# Mutations in a minibinder against a Salinivibrio class III aminotransferase

The site on this class III aminotransferase from Salinivibrio posed a problem of mixed chemistry. Its largely helical surface set leucine, isoleucine and tryptophan beside threonine, arginine, lysine and glutamate. A binder had to cover the nonpolar patches without stranding their polar neighbours away from water.

Target sequence: MTDTRTIMVAPNGARLQPSQHHAVPIDTPSLIDCLQACADAGAAMAHIHARDESGAHSLDPILNRRLYQQVQDAVGDRMVIQLTTEAVGRYRPSEQIALVKAVKPEAVSIALRELVPDPSETTEARTFFAWLHHHAVYTQFILYHPQDVARYRQLRHSGIIPPKGHHLLFVAGRDQSPPFGHPEDIIAMWQALPDHDNLRWSACAFGHHEIRCLTTAALLGGDIRIGFENNTQRVDQRQAIDNAAQITDLRNTLEKLGYCTKPVQALRQTMTQSF

The 94-residue starting minibinder: MKRLFDKNVYYSLKKALNELEEIVENDPDKTEEEKKRAKDIIDFYKSLVDFVGKYVIWKAGLTEEEAEEKYNKLSEEEKKELFDEKMDSLKDFQ

Predicted complex (target, then binder):
Amino acid sequence: MTDTRTIMVAPNGARLQPSQHHAVPIDTPSLIDCLQACADAGAAMAHIHARDESGAHSLDPILNRRLYQQVQDAVGDRMVIQLTTEAVGRYRPSEQIALVKAVKPEAVSIALRELVPDPSETTEARTFFAWLHHHAVYTQFILYHPQDVARYRQLRHSGIIPPKGHHLLFVAGRDQSPPFGHPEDIIAMWQALPDHDNLRWSACAFGHHEIRCLTTAALLGGDIRIGFENNTQRVDQRQAIDNAAQITDLRNTLEKLGYCTKPVQALRQTMTQSF
Amino acid sequence: MKRLFDKNVYYSLKKALNELEEIVENDPDKTEEEKKRAKDIIDFYKSLVDFVGKYVIWKAGLTEEEAEEKYNKLSEEEKKELFDEKMDSLKDFQ
């Protein structure tokens, strides 16, 4: 579908604290309130991080299962809820896998460079990706550079990644100094992906060029992930009010260029058909 | 079904943004400050559309000259339909 775009929100991430931005939602009631407002603004999918009592990112299975259930109960009829597996330099692939199996989410995001850190040892990943497919977990593979796109293609060709049940996220700016994504980062990964894959992809971007990067992705046919995980600044570099305000600005930009947002029911149909 | 962003959409959107800029510049109901803000936003869209358009043409295996030639060979009805679609999308500036 060429004229609709899915808006995903990543409202909290692993690192941002309320002392840095008062509207970052790191407790469960604040996250649910934020996601309701984001759904009102047009988001159909949410990428969420659990935070422990100190406000730190956690992949603890008990904490994440409880958070996922509460969020799913509150907003699941309005948004697809995607579980993070971000390692933050602490969690090993076996812990990421255990988390996902404990939560059994509708959707999950997985950085290939984290889950398959040694390209010569793919047995655990192959088993896990088959498990995800068997359980119809809609899987997003996170890619940071054109070499990650090439790596994804190799894992697809070898059968380690099943051919169906997944989509991609291009992340601009994560490994840069300063960590500001640019439209060229999206282009580079897009150029590395063959047209004939029929594969859905999205982009997100760190830093205040976020809207420029996401608009680039939309023009190229990709979906969009926006939110405080990646950026709290407006185009003019002033502080964003909250996640929903950023979605509203994005939606206005997309509509002016002729793109409508995809509602959750249509997104779930796309997900079901992808398996 | 609407169209993927390709060379034909690129040239149609480029034309529509140029037309919108003319409409805004000549709008008797806008103050000079309103015209400046609208022009800045239009310039943002123009620069990004031109940037992406280059890469879409490259991916199609064409030079810009070849892509424009192919666009110019579309029927006047096709070109008008594309242009009108893009002007409708941009109507909030008007």

The starting design met the target mainly through its second helix. It served as the first reference, meaning the best design so far, on which new mutations were made and against which they were judged. All structures and binding outcomes here were computed, and none is an experimental measurement.

## Design 1: V49D

Judged against the reference, the V49D variant's predicted hold on the target was far looser. Binder Val49, in helix 2, had only grazed target Leu219, and with aspartate there the binder could not be placed reliably. A carboxylate was probably costly so close to a nonpolar surface. Valine stayed.

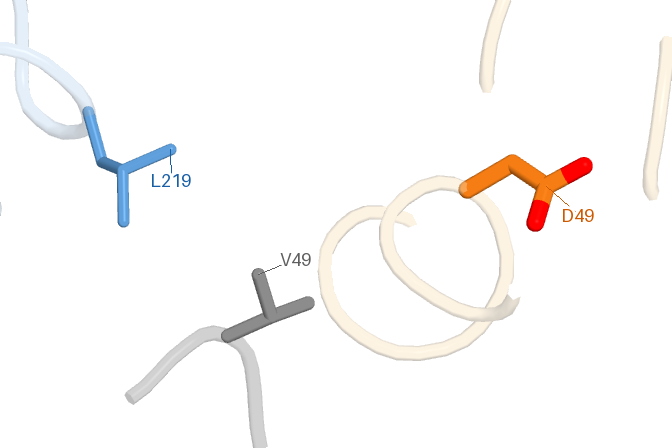
V49D laid onto the reference pose near target Leu219, with the old side chain gray, the new one orange and target residues blue. Each close-up shows one of several predicted models, with close polar atoms joined by dashes; only those that persist from model to model count as bonds in the text.

## Design 2: L48F

What L48F did, basically, was reduce predicted binding sharply. Binder Leu48, in helix 2, had rested against target Arg212 and Thr215, whereas the variant had no dependable binding mode. Both side chains are hydrophobic, so the likely difficulty was fitting a larger, rigid ring into the leucine's space. Leucine was retained.

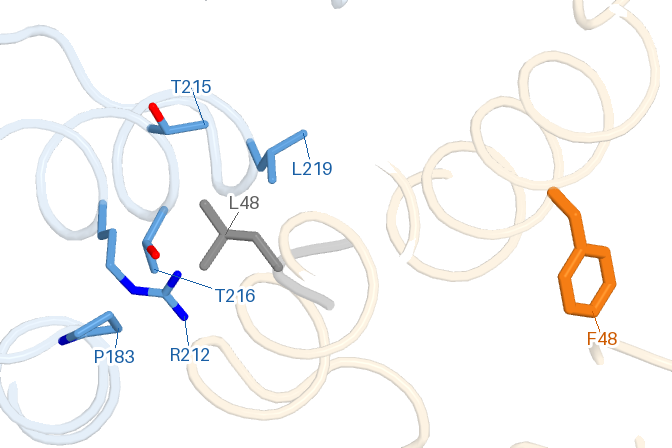
L48F laid onto the reference pose, with target Pro183, Arg212, Thr215, Thr216 and Leu219.

## Design 3: D92G

In terms of predicted binding, D92G made the binder inferior to the reference. Binder Asp92, in helix 4, had made marginal contact with target Lys256, and the glycine variant's placement was uncertain. So slight a contact hardly explained the loss, although glycine may have loosened the helix or removed some attraction to the lysine. The mutation was dropped.

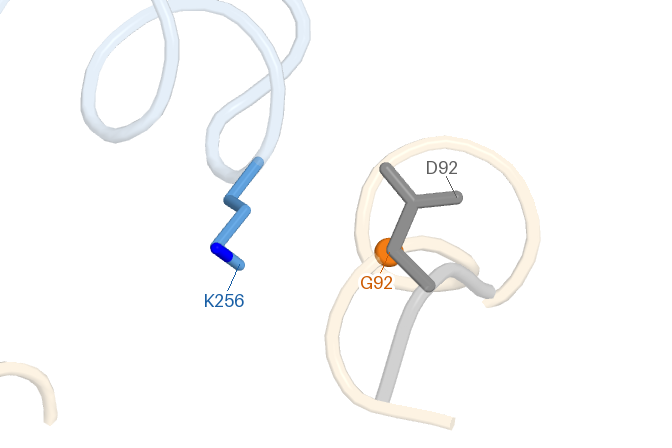
D92G beside target Lys256.

## Design 4: L13Y and F93G

The modelled interaction made by the L13Y and F93G variant lost much strength against the reference. Binder Leu13, in helix 1, had brushed target Leu257, while binder Phe93, in helix 4, had lain against target Lys256. No convincing complex emerged. Crowding by tyrosine or lost packing at glycine could have been responsible, but their effects were not separable. Neither was kept.

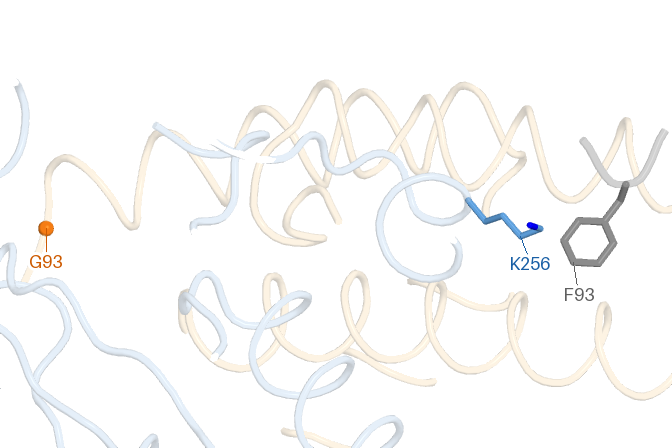
F93G laid onto the reference pose beside target Lys256.

## Design 5: M1L

The M1L mutant was expected to bind the target far less avidly than the reference. The binder's Met1, in its N-terminal loop, had touched the target's own Met1, and the mutant could not be positioned with confidence. That contact did not explain so large a penalty for a conservative mutation. Methionine remained.

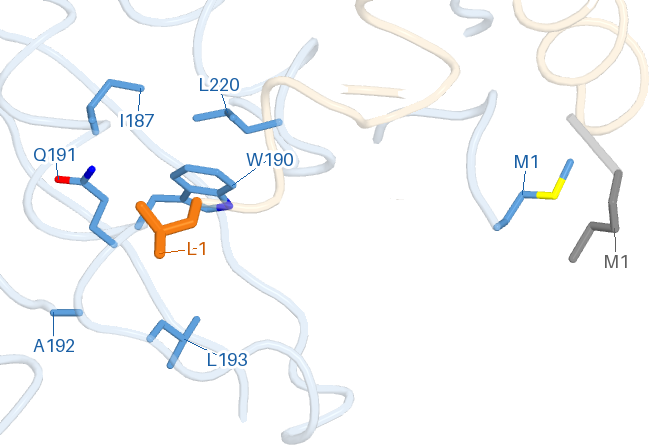
M1L laid onto the reference pose, with target residues including Met1, Ile187, Trp190 and Leu220.

## Design 6: V52E

The computed outcome of V52E was a greatly destabilized complex. Binder Val52, in helix 2, had nestled against target Thr216, Leu219 and Leu220, and glutamate left no credible docked arrangement. Burying a longer, charged side chain in this mostly nonpolar patch would probably have stripped it of water without supplying a countercharge. The reference stood.

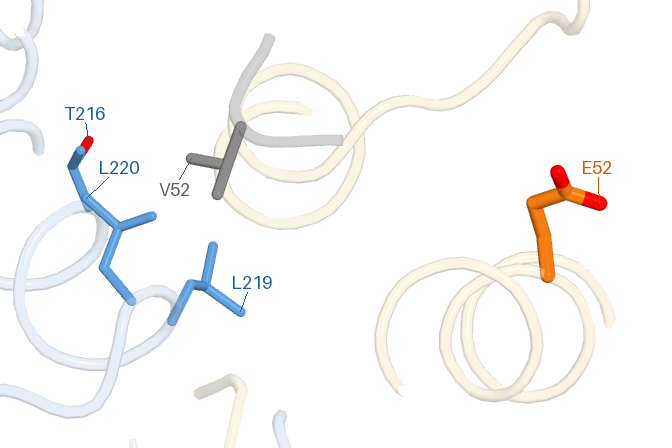
V52E laid onto the reference pose against target Thr216, Leu219 and Leu220.

## Design 7: Y45Q

Compared with the reference, the Y45Q variant's predicted grip was much looser. Binder Tyr45, in helix 2, had covered target Thr253, Lys256 and Leu257, but with glutamine the binding geometry was unresolved. A flexible amide was presumably a poor substitute for the ring's nonpolar face against the leucine and the lysine's carbon chain. Tyrosine stayed.

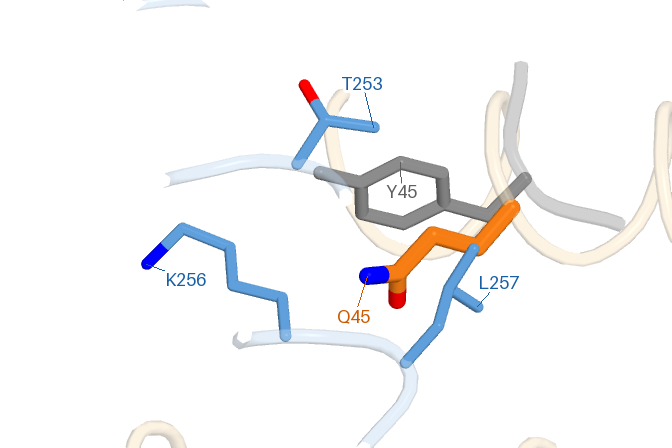
Y45Q with target Thr253, Lys256 and Leu257.

## Design 8: Y55A and F93I

Together, Y55A and F93I boosted predicted binding greatly. In helix 2, binder Tyr55 had contacted target Ile187, Trp190 and Gln191, whereas Ala55 touched only Ile187. In helix 4, binder Ile93 preserved the contact that phenylalanine had made with target Lys256. Elsewhere, binder Phe44 gained packing against target Thr253, and binder Tyr45 formed a hydrogen bond to that threonine's backbone.

Removing bulk may have let helix 2 settle more favorably, though neither mutation could be credited alone. Both were carried forward in the new reference.

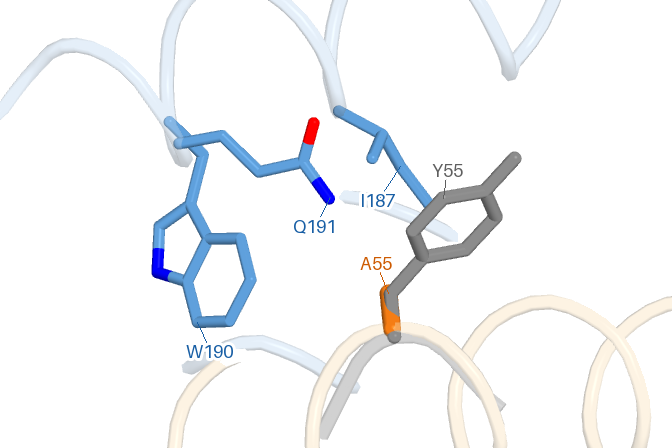
Y55A with target Ile187, Trp190 and Gln191.

## Design 9: F44Y

For binding the target, F44Y was predicted to make the binder far inferior to the reference. Binder Phe44, in helix 2, had leaned on target Arg212 and Thr253, and the tyrosine variant found no trustworthy fit. The only addition was a hydroxyl at the ring's tip, which may have lacked room or a hydrogen-bonding partner. Phenylalanine was retained.

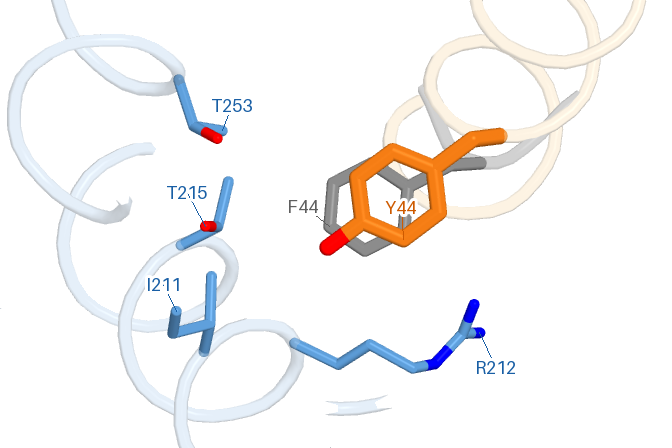
F44Y among target Ile211, Arg212, Thr215 and Thr253.

## Design 10: L48F

The modelled interaction made by the L48F variant, now carrying Ala55 and Ile93, lost a great deal of strength against the reference. Binder Leu48 had still been seated on target Arg212 and Thr215, and phenylalanine again left the complex ill defined. The same result in two backgrounds suggested a local limit on size or shape. Leucine stayed.

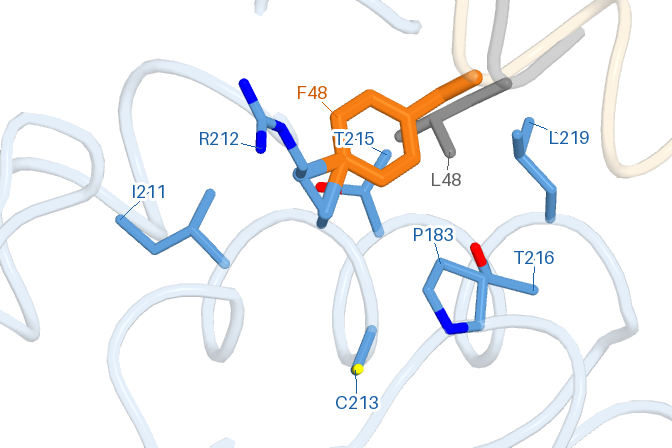
L48F with surrounding target residues, including Pro183, Arg212, Thr215 and Leu219.

## Design 11: W58K

The W58K mutant was expected to bind more avidly than the reference. Binder Trp58, in helix 2, had lain against target Gln191, while Lys58 made no persistent target contact. No new contact therefore accounted for the gain. Lysine may simply have suited a watery edge of the interface better than a bulky indole did. This design became the reference.

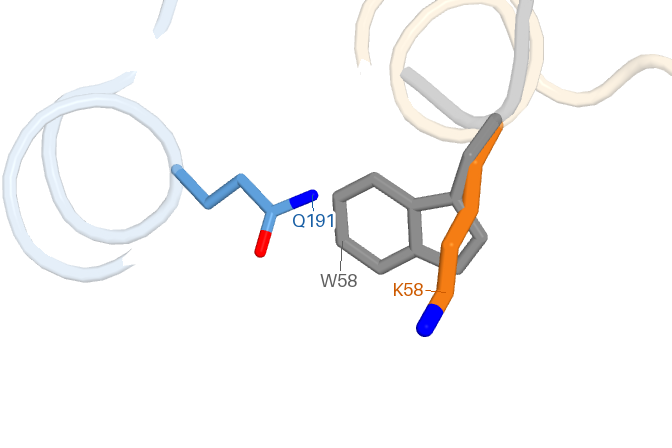
W58K near target Gln191.

## Design 12: F51L

The computed outcome of F51L was a more stable complex. Binder Leu51, in helix 2, met target Pro183, Glu184 and Ile187 just as phenylalanine had, and binder Lys59 gained contact with target Gln191. The smaller hydrophobic side chain apparently covered the same patch while letting the helix fit more closely. F51L joined the reference.

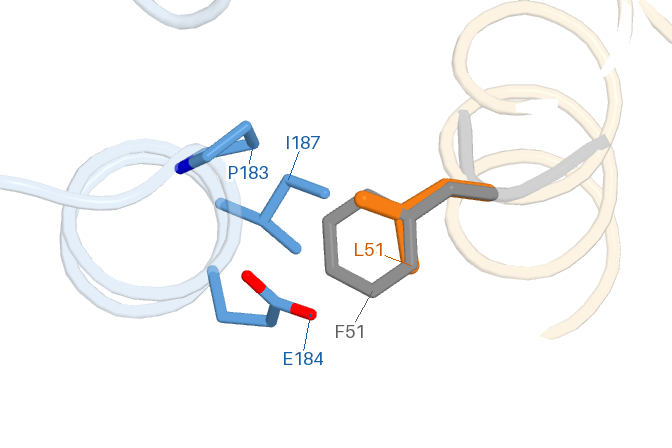
F51L against target Pro183, Glu184 and Ile187.

## Design 13: Y45I

Judged against the reference, the Y45I variant's predicted hold was neither appreciably firmer nor looser. Binder Ile45 kept tyrosine's contact with target Leu257, but gave up its packing on Thr253 and Lys256 and its hydrogen bond to the Thr253 backbone. Binder Ile41 now reached target Lys256, and binder Phe44 exchanged target Thr253 for Ile211.

The new packing may have offset the losses. Alongside Y45Q, this suggested that nonpolar surface mattered more here than hydrogen bonding. With no clear gain, Tyr45 remained.

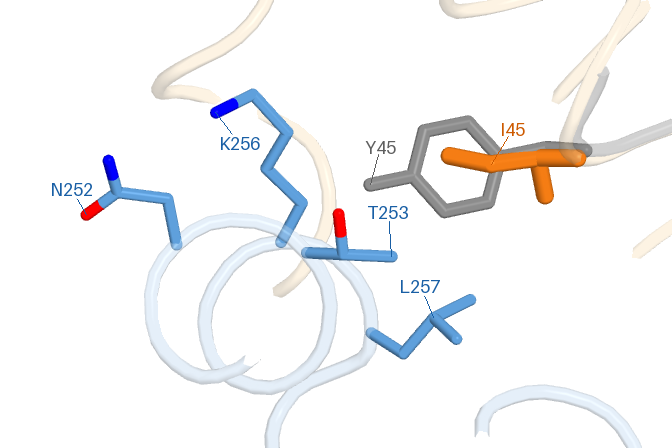
Y45I with target Asn252, Thr253, Lys256 and Leu257.

## Design 14: F44K

What F44K did was reduce predicted binding. Binder Phe44 had packed against target Arg212, Thr215 and Thr253, and Lys44 replaced this with a backbone hydrogen bond to Arg212. Binder Leu48 picked up target Leu219, but binder Tyr45 lost its bond to the target's Thr253 backbone. Losing the ring and putting a positive charge near arginine probably outweighed the gains. The mutation was set aside.

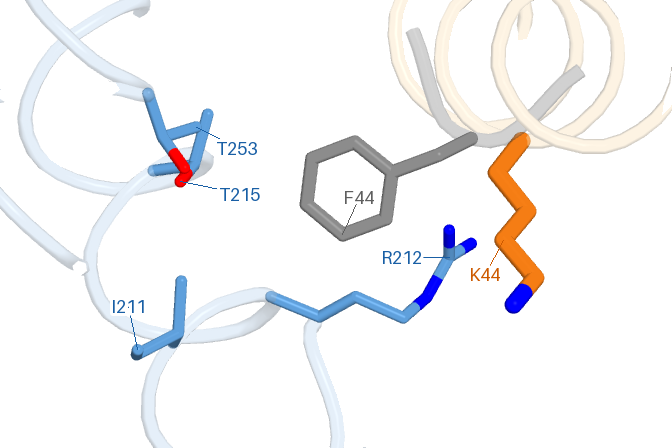
F44K among target Ile211, Arg212, Thr215 and Thr253.

## Design 15: F44Q and L48W

In terms of modelled binding, F44Q with L48W made the binder far inferior to the reference. Binder Gln44 lost phenylalanine's packing and merely skimmed target Val235. Binder Trp48 kept leucine's contacts with target Arg212 and Thr215 but traded Pro183 for Thr253, while binder Tyr45 lost both its packing and its hydrogen bond with that threonine.

The indole may have displaced the tyrosine, consistent with limited room at position 48, but either mutation could have driven the loss. Neither was carried forward.

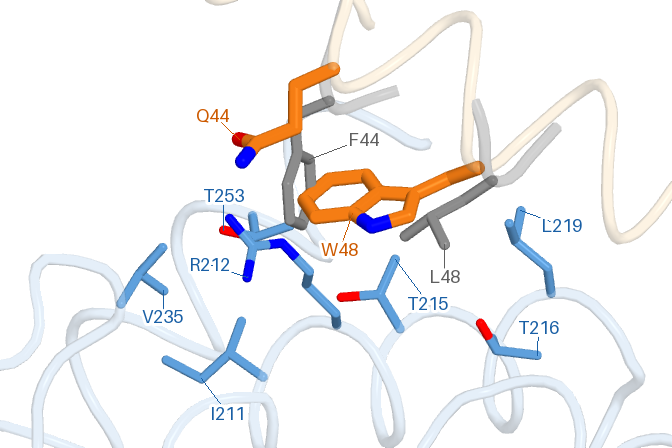
F44Q and L48W with target residues including Arg212, Thr215, Val235 and Thr253.

## Design 16: F44W

The predicted interaction made by the F44W variant kept roughly the strength of the reference. Binder Trp44 retained packing on target Arg212 and Thr253, exchanged Thr215 for Val235 and added a backbone hydrogen bond to Arg212. Binder Leu13 and Leu48 gained contact with target Leu257 and Leu219, respectively.

The added contacts brought no net benefit, so Phe44 stayed. Tolerance of tryptophan suggested that tyrosine's difficulty lay in the placement of its hydroxyl rather than overall bulk, although the two were tried in different backgrounds.

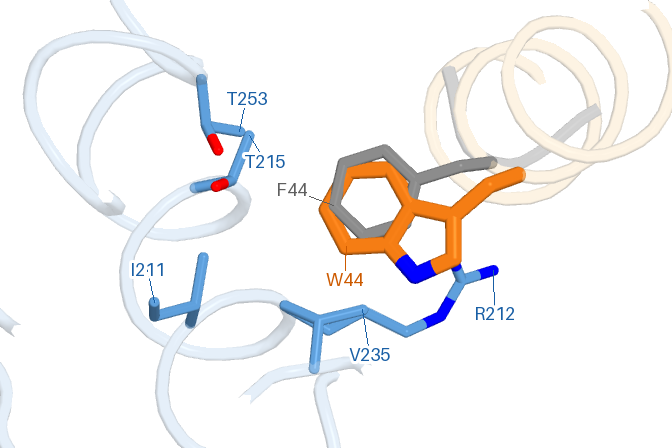
F44W among target Ile211, Arg212, Thr215, Val235 and Thr253.

## The final design

Design 12 was the best overall. It carried F51L, Y55A, W58K and F93I, and was predicted to bind far better than the start, with a confidently modelled interface.

Final sequence: MKRLFDKNVYYSLKKALNELEEIVENDPDKTEEEKKRAKDIIDFYKSLVDLVGKAVIKKAGLTEEEAEEKYNKLSEEEKKELFDEKMDSLKDIQ

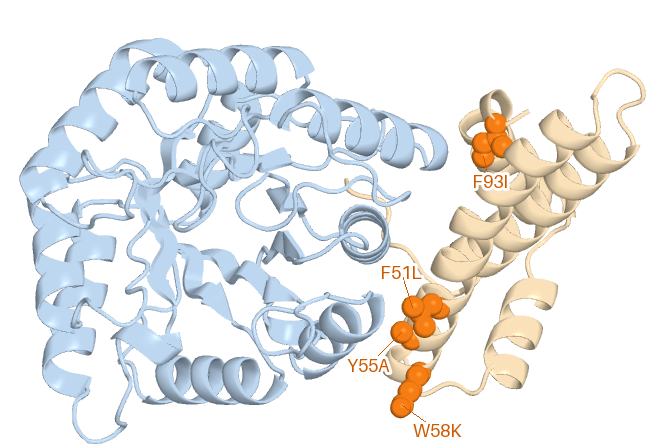
The whole final complex, with the target pale blue, the binder pale orange and the side chains changed by F51L, Y55A, W58K and F93I as orange spheres.

## What this target wants from a binder

The predictions favored a closely fitted hydrophobic face on binder helix 2. Position 44 suited phenylalanine or tryptophan against target Arg212 and Thr253, and position 45 suited tyrosine or isoleucine against target Leu257. Leucine was preferred to phenylalanine at both 48 and 51, while valine at 52 covered target Thr216, Leu219 and Leu220. Less bulk was also favored further along the binder, with Ala55 and Ile93 supported as a pair and lysine preferred to tryptophan at 58.

Polar contacts bordered this face in the final model. Binder Ser47 hydrogen-bonded to target Arg212, and binder Lys59 bonded to the backbones of target Trp190 and Leu193 and formed a salt bridge with Asp195. Binder Lys2 lay near the like charges of target Arg5 and Arg200, a possible liability. None of these binder positions was varied.

The predictions argued against acidic side chains at binder positions 49 and 52, large rings at 48, glutamine at 45, and tyrosine or lysine at 44. For less clear reasons, they also favored keeping Met1 and Asp92. Overall, they favored nonpolar side chains of fitting size at the centre of the interface, with charge kept to its edges.